Tail assembly chaperone (Anayavirus): minibinder design notes

The target is the tail assembly chaperone from Anayavirus; the sequence shown may be one domain of it.

Target: MTCYKSKIVTKTSHFPNGGDWYIEDDAEIVRMVRESFERYAENESLDMLDFRDLGVIPPEEINIDPGVDFDKYAYTWRAFEADFQRTICVED

Starting binder design: SRLLSIARQLIRPFLGSFILEVTIELEIDGILLIIEQEHIGDNKIFRVRAEEDPDNERTLVFPNSADDDVIYEKIADAMQEVMDAVRNR

Predicted structure:
Amino acid sequence: MTCYKSKIVTKTSHFPNGGDWYIEDDAEIVRMVRESFERYAENESLDMLDFRDLGVIPPEEINIDPGVDFDKYAYTWRAFEADFQRTICVED
Amino acid sequence: SRLLSIARQLIRPFLGSFILEVTIELEIDGILLIIEQEHIGDNKIFRVRAEEDPDNERTLVFPNSADDDVIYEKIADAMQEVMDAVRNR
């Protein structure tokens, strides 16, 4: 069995704040997204090494698959980034 | 194959819509591979290169509906191609 270690950097994860569940407290948004990344890392067997709040970004910078039911201009967007690491093992 | 197994384990966590852009660094046999993923429109785009041979990059484009196993196979092929190019320099 041969094992390799990788570094993985997630460049964009966007949080849409608005609609029926608007959140006034930015610290709550940051905590919710951090916890979501932590749960994601746990579910995918990744080690989260770093988490970065990139702040509010204009909707024009949101790279979202154009769904017909989603108006990105109706939300305040906040961007986040994280580093992950994992060990990948394969049978010889 | 070894590279197919690596590609499957490496890429599967990031094929969902939650994560839009990923840069992955992985060293295999002394060669540092860089794999970048992004979503643009209805497509997933992957760029595969060796850090020491940056001008020899493979770009792969898949519709968002593409079968995950096809994606893994093509990425593994690209990884092999860039590694072979480094070894034959």
């Amino acid at each position: 069995m041969t094992c390799y270690k990788s570094k993985i950097v997630t460049k964009t994860s966007h949080f849409p704040n608005g609609g029926d569940w608007y959140i006034e407290d930015d610290a709550e948004i940051v905590r919710m997204v951090r916890e979501s990344f932590e749960r994601y890392a746990e579910n995918e067997s990744l080690d989260m090494l770093d988490f970065r709040d990139l702040g509010v970004i204009p909707p024009e910078e949101i790279n979202i698959d154009p769904g017909v039911d989603f108006d990105k201009y109706a939300y305040t967007w906040r961007a986040f980034e994280a580093d992950f690491q994992r060990t990948i093992c394969v049978e010889d | 194959s070894r590279l197919l197994s690596i590609a499957r384990q490496l890429i599967r966590p990031f094929l969902g819509s939650f994560i839009l852009e990923v840069t992955i660094e992985l060293e295999i046999d002394g060669i540092l591979l860089i794999i970048e993923q992004e979503h643009i429109g209805d497509n997933k785009i992957f760029r595969v290169r060796a850090e020491e041979d940056p001008d020899n990059e493979r770009t792969l484009v898949f519709p968002n509906s593409a079968d995950d196993d096809v994606i893994y196979e093509k990425i593994a092929d690209a990884m092999q191609e860039v590694m072979d190019a480094v070894r034959n320099r």

All structures and binding effects described here are computed, and none has been measured.

The first candidate takes the starting design as the baseline and carries tyrosine in place of Leu10 and asparagine in place of Glu27. The predicted outcome of this pair for engagement of the target is a loss. In the baseline, binder Leu10, on helix 1, packs against target Ile88, while binder Glu27, on strand 1, only grazes target Tyr4 and Lys5. The variant cannot be placed reliably on the target, so its new contacts are unknown. A larger, more polar side chain may suit the spot beside Ile88 less well, but the two substitutions are not separated. The baseline stays.

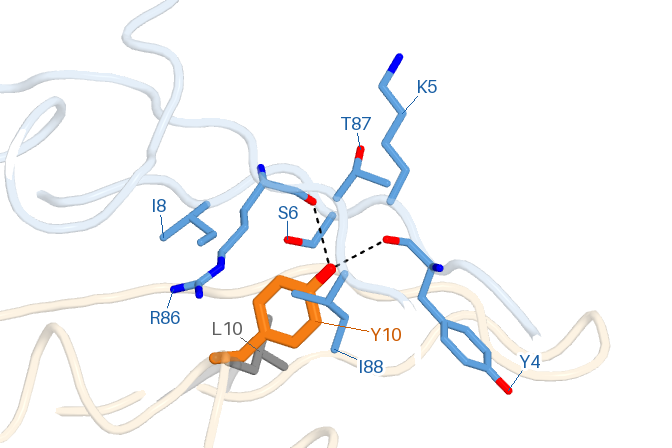
Tyrosine (orange) in place of binder Leu10 (gray), with target residues including Tyr4, Arg86 and Ile88 in blue. Here and below, any dashes link polar atoms that lie close in one sampled model; the description keeps to bonds found in a majority of the models.

The next candidate has asparagine in place of Ile6 and valine in place of Leu10. Introduced into the baseline, the pair produces a large predicted loss in binding to the target. Both residues sit on helix 1 of the binder: Ile6 rests on target Tyr4, and Leu10 on target Ile88. No reliable placement comes out for the variant. Asparagine is polar where an oily side chain had been, and valine is smaller than leucine; either could contribute. The baseline is unchanged.

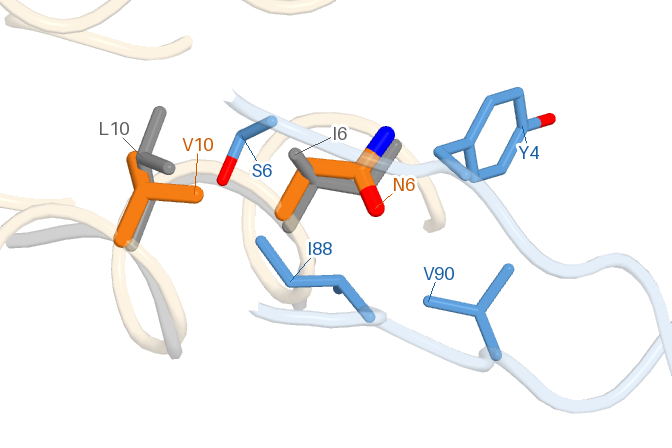
Asparagine in place of binder Ile6 and valine in place of Leu10, laid onto the earlier design's pose, near target Tyr4, Ile88 and Val90.

Another candidate makes one substitution, tyrosine in place of Phe14. Compared with the baseline, it is predicted to reduce affinity for the target. Phe14 lies on helix 1 of the binder and packs against target Ile8 and Tyr40. The two side chains differ only by a hydroxyl group, so the added polarity is the likely problem, though the model gives no dependable pose to show how. The baseline stays.

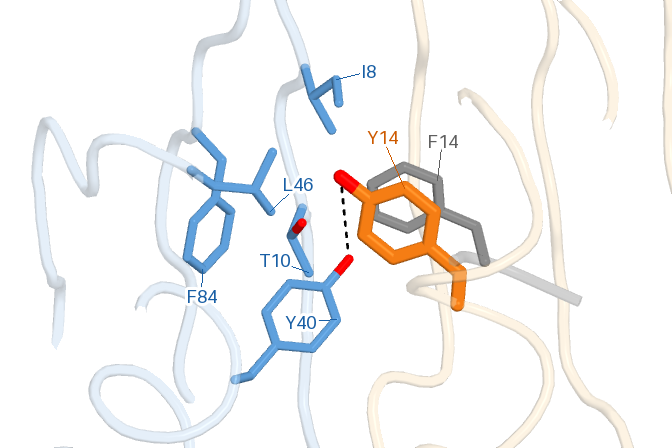
Tyrosine in place of binder Phe14, with target Ile8, Thr10, Tyr40, Leu46 and Phe84.

The following candidate combines phenylalanine in place of Ile6 with methionine in place of Glu25. Think of the pair as a predicted downgrade to binding. Ile6 contacts target Tyr4 from helix 1, and Glu25, on strand 1, forms a backbone-to-backbone hydrogen bond with target Lys7. The variant's position on the target is uncertain. Phenylalanine keeps the oily character of position 6 but is bulkier, so size may matter there; the methionine could equally be at fault. The baseline is kept.

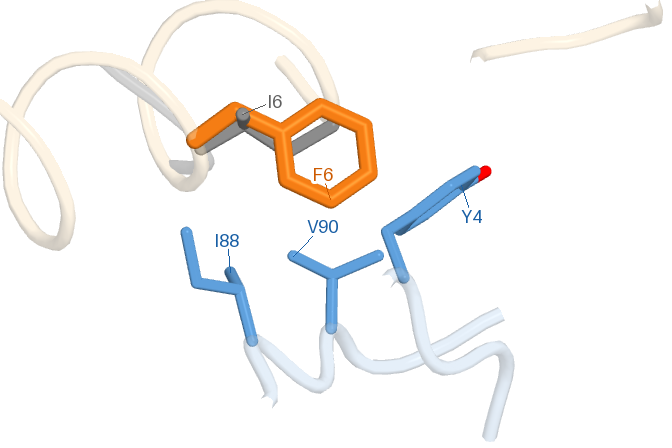
Phenylalanine in place of binder Ile6, laid onto the earlier design's pose, near target Tyr4, Ile88 and Val90.

Next comes a candidate with valine in place of Thr23, on strand 1 of the binder. It is binding to the target that is assessed, and this variant is predicted to bind more strongly than the baseline. Thr23 shares a backbone-to-backbone hydrogen bond with target Val9, and Val23 keeps it. The listed contacts therefore do not explain the gain. Valine is less polar than threonine, which may help, but that is only a guess. This design becomes the new baseline.

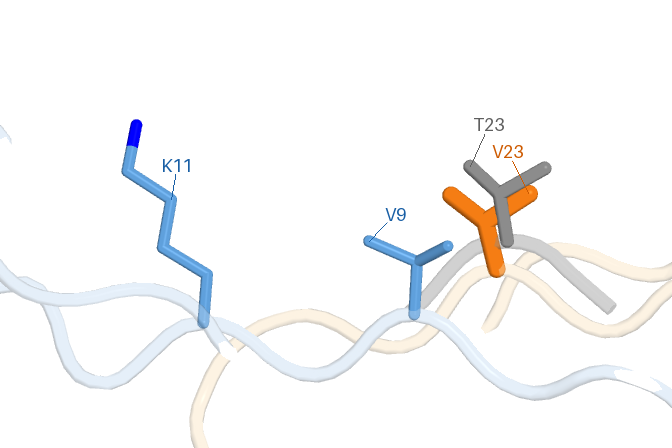
Valine in place of binder Thr23, with target Val9 and Lys11.

The next candidate places aspartate in place of Leu20 and threonine in place of Glu25, both on strand 1 of the binder. The predicted outcome of the pair for engagement of the target is a large improvement. Leu20 makes only light contact with target Lys11, Ser13 and Asn63. Asp20 pairs with Lys11 through the backbone, packs on Thr12, and hydrogen-bonds through its side chain to both the backbone and the side chain of Ser13. Thr25 keeps the backbone bond to target Lys7, and binder Phe18 gains packing on target Tyr40. A polar, charged side chain plausibly suits this polar stretch better than leucine does, but the share owed to Thr25 is unknown. This pair is carried forward in the new baseline.

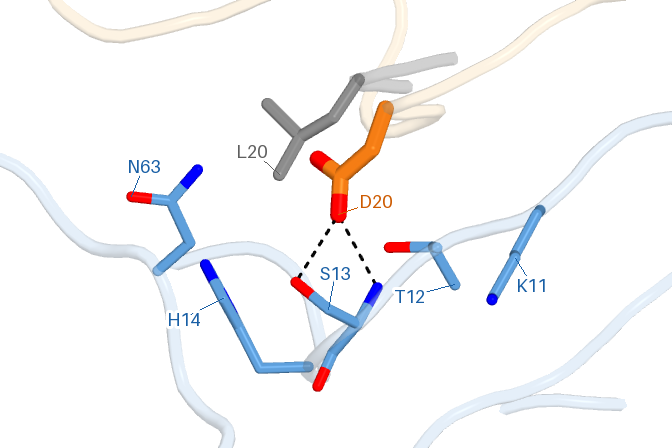
Aspartate in place of binder Leu20, with target Lys11, Thr12, Ser13, His14 and Asn63.

Another candidate has arginine in place of Phe18 and isoleucine in place of Asp20. Introduced into the baseline, the two produce a large predicted loss in binding to the target. Phe18, in the loop between helix 1 and strand 1, packs on target Ser36, Phe37 and Tyr40, while Asp20 holds the bonds to Ser13 described above. The variant has no trustworthy pose. Isoleucine cannot make those side-chain hydrogen bonds, and arginine replaces an aromatic ring with a charge; the test does not say which hurts more. The baseline stays.

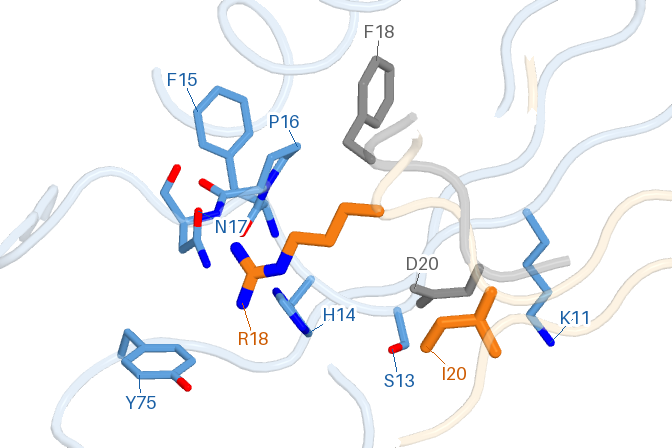
Isoleucine in place of binder Asp20 and arginine in place of Phe18, laid onto the earlier design's pose, near target Lys11, Ser13, His14 and Tyr75.

The next candidate joins tyrosine in place of Phe14 with arginine in place of Glu21. Compared with the baseline, the pair is predicted to reduce affinity for the target by a large margin. Tyr14 still packs on target Ile8, Tyr40 and Leu46, as Phe14 does. On strand 1, Glu21 pairs with target Lys11 through the backbone and also packs on it; Arg21 loses both and only brushes Thr10, Lys11 and Thr12. The lost strand pairing may be part of the cause, but the pair leaves that open. The baseline is unchanged.

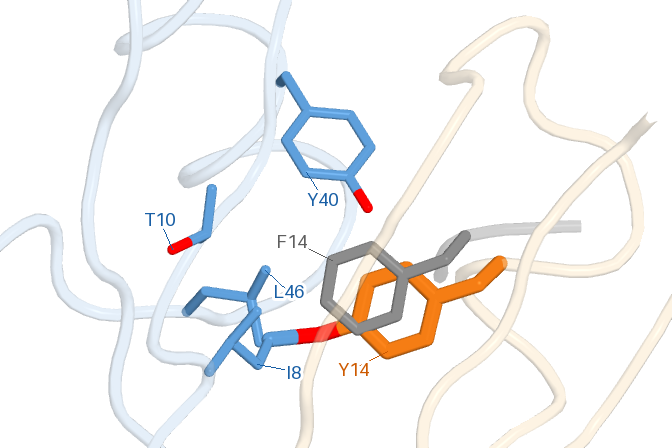
Tyrosine in place of binder Phe14, with target Ile8, Thr10, Tyr40 and Leu46.

A further candidate carries histidine in place of Arg2 and lysine in place of Glu21. Think of the pair as a neutral edit for binding, by prediction. Arg2, near the start of helix 1, hydrogen-bonds to target Tyr4 and packs on Val90; His2 keeps only the packing. Lys21 keeps the backbone bond to target Lys11 but not the side-chain packing. Neither lost contact seems essential, unless one change offsets the other. Lysine's positive charge is tolerated here, so charge alone is a poor explanation for the arginine result. The baseline stays.

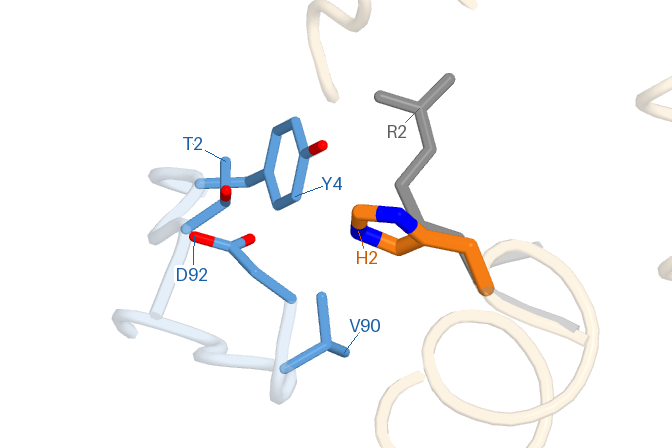
Histidine in place of binder Arg2, with target Thr2, Tyr4, Val90 and Asp92.

The next candidate tests tyrosine in place of Phe14 by itself in the current baseline. It is binding to the target that is assessed, and the variant is predicted to bind far less strongly than the baseline. Tyr14 still packs on target Tyr40 and picks up Val9, but it loses Ile8 and Leu46. Binder Arg12 gains a salt bridge with target Glu44, while binder Phe18 lets go of Tyr40. With no second substitution to blame, the added hydroxyl looks poorly suited to this largely oily site. The baseline is kept.

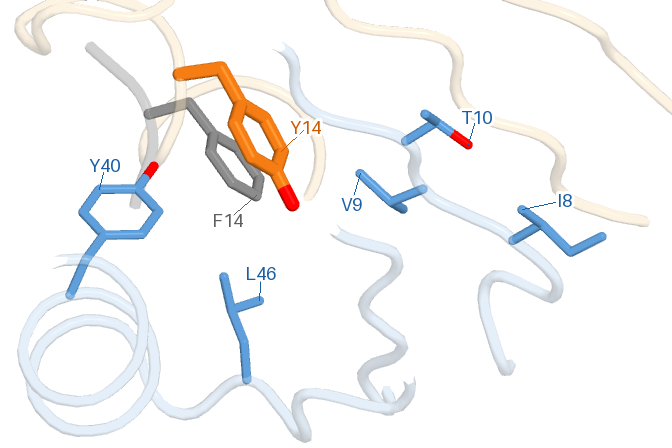
Tyrosine in place of binder Phe14 in the current baseline, with target Ile8, Val9, Thr10, Tyr40 and Leu46.

Another candidate has arginine in place of Phe18 and proline in place of Thr25. The predicted outcome of the pair for engagement of the target is a large loss. Phe18 packs on target Ser36, Phe37 and Tyr40, and Thr25 shares a backbone hydrogen bond with target Lys7. The variant's pose is too uncertain to read. Proline lacks the backbone hydrogen that strand pairing often uses, and arginine gives up the aromatic ring, so either may be responsible. The baseline stays.

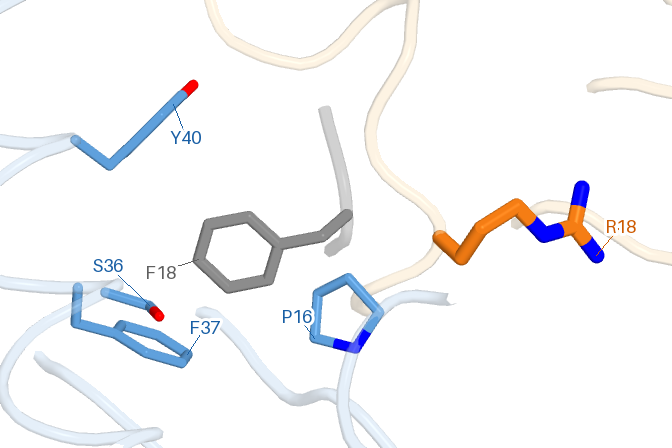
Arginine in place of binder Phe18, laid onto the earlier design's pose, near target Pro16, Ser36, Phe37 and Tyr40.

The next candidate puts leucine in place of Phe14. Introduced into the baseline, this substitution produces a large predicted loss in binding to the target. The packing of Phe14 on target Ile8, Tyr40 and Leu46 shrinks to a light touch on Ile8 and Tyr40. Leucine is oily but smaller and not aromatic, which suggests that oiliness alone is not enough at this position. The baseline is unchanged.

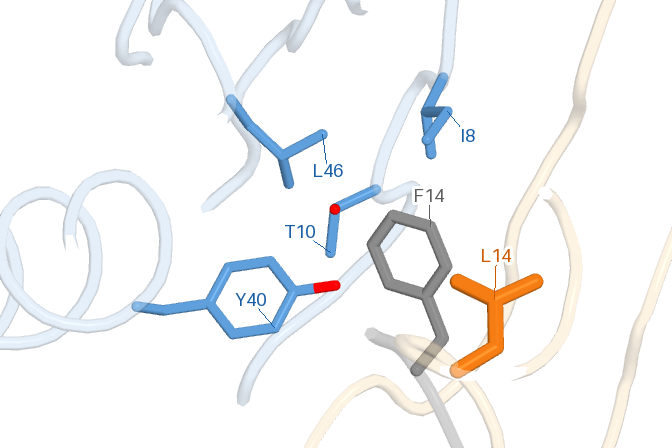
Leucine in place of binder Phe14, with target Ile8, Thr10, Tyr40 and Leu46.

The following candidate has asparagine in place of Ser17 and threonine in place of Val23, which restores the starting residue at position 23. Compared with the baseline, the pair is predicted to preserve affinity for the target. Ser17, in the loop after helix 1, packs on target Tyr40, and Asn17 holds no lasting contact. Thr23 keeps the backbone bond to target Val9. Either valine's earlier advantage is small in this context or the asparagine makes up for it; the contacts do not settle the matter. The baseline stays.

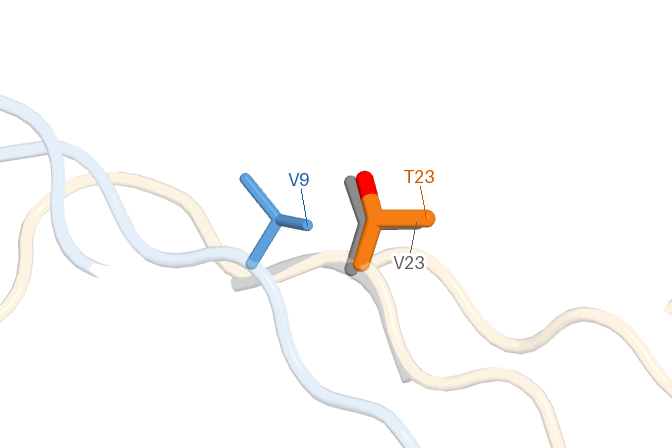
Threonine in place of binder Val23, with target Val9.

Another candidate places aspartate in place of Ile19, in the loop just before strand 1. Think of it as a large predicted downgrade to binding. Ile19 packs on target Thr10 and Tyr40, and the variant has no dependable pose. A negative charge probably fits poorly where an oily side chain had been resting on the target. The baseline is kept.

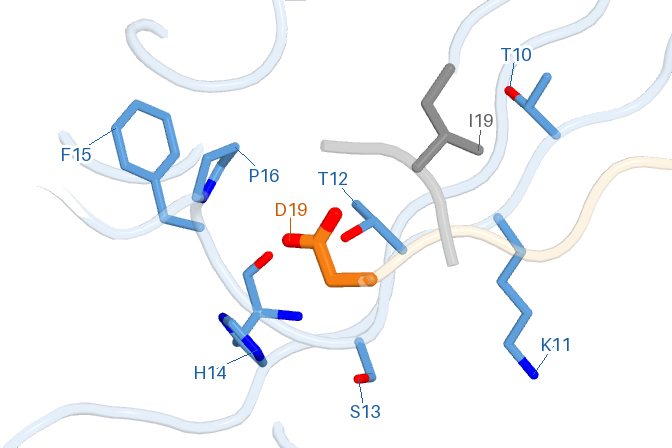
Aspartate in place of binder Ile19, laid onto the earlier design's pose, near target Thr10, Lys11, Thr12 and Ser13.

The next candidate pairs isoleucine in place of Asp20 with glutamate in place of Gly41. It is binding to the target that is assessed, and this variant is predicted to bind far less strongly than the baseline. Ile20 loses the bonds to target Lys11 and Ser13, keeping light contact with Thr12, His14 and Asn63. In a binder loop, Gly41 just grazes target Asp65, whereas Glu41 packs on Pro66. Binder Phe14 also loses Leu46, and Phe18 loses Tyr40. The missing polar contacts of Asp20 are a likely cause, though glutamate's part is not isolated. The baseline stays.

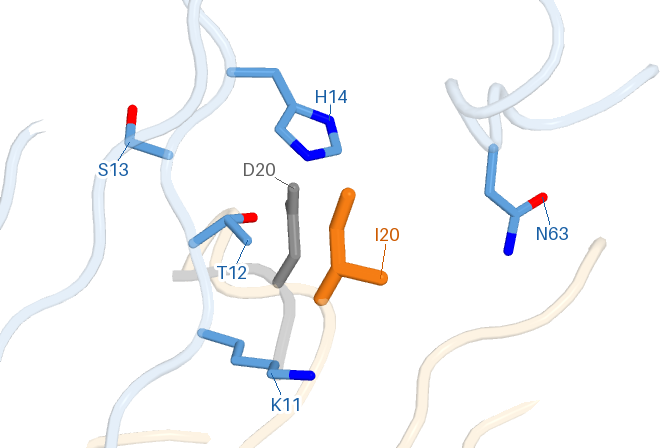
Isoleucine in place of binder Asp20, with target Lys11, Thr12, Ser13, His14 and Asn63.

The next candidate has phenylalanine in place of Ile19 and glutamine in place of Arg89. The predicted outcome of the pair for engagement of the target is an improvement. Phe19 keeps the packing on target Thr10 and Tyr40 and adds Phe37 and Phe84. Binder Phe18 gains Thr12, while Phe14 gives up Tyr40. Residue 89, at the binder's far end, has no lasting contact before or after. The larger aromatic ring is the likelier source of the gain, although the pair was not split. This design becomes the new baseline.

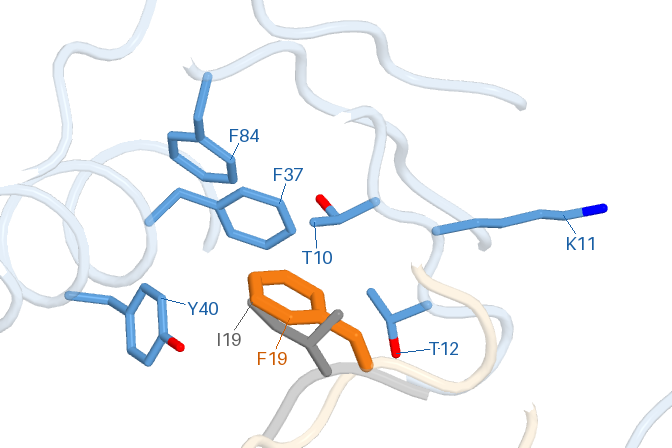
Phenylalanine in place of binder Ile19, with target Thr10, Lys11, Thr12, Phe37, Tyr40 and Phe84.

No further candidate follows, so this last one is the overall best, predicted to bind far more strongly than the starting design. It differs from the start by Phe19, Asp20, Val23, Thr25 and Gln89.

Final binder design: SRLLSIARQLIRPFLGSFFDEVVITLEIDGILLIIEQEHIGDNKIFRVRAEEDPDNERTLVFPNSADDDVIYEKIADAMQEVMDAVRNQ

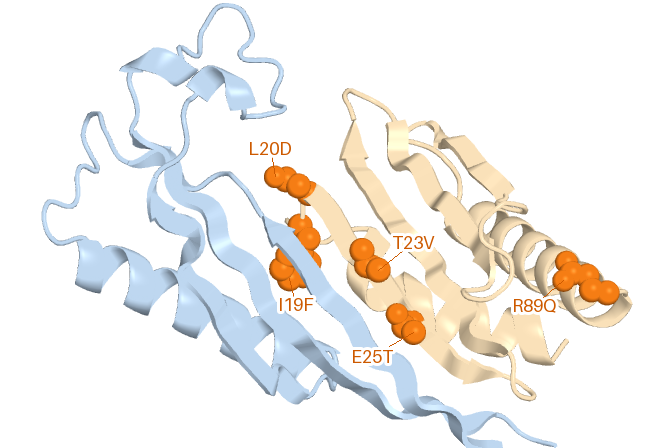
The whole final complex, with the target in pale blue, the binder in pale orange, and the side chains that differ from the start as orange spheres.

What the predictions favor is an oily helix face, an aromatic loop and a well-paired edge strand. The clearest position is 14, where phenylalanine is preferred: tyrosine and leucine each lose when tried alone. Position 19 wants an oily side chain, probably a large aromatic one, against target Thr10, Phe37, Tyr40 and Phe84, and an acid there is costly. Phenylalanine at 18 looks worth keeping, since both pairs that replace it with arginine fail, though neither isolates it. Aspartate at 20 suits target Ser13; the pair that brings it in gains and both pairs that remove it lose, always with a second change present. On the helix, Ile6 and Leu10 face target Tyr4 and Ile88, and no replacement tried there helps, again only in pairs. Along strand 1, backbone pairing with target Lys7, Val9 and Lys11 is worth preserving, so proline is a risk. Position 23 accepts valine or threonine, and position 21 tolerates lysine, at least beside histidine at position 2. The main things to avoid are polar or charged groups in the oily contacts, and oily ones facing Ser13.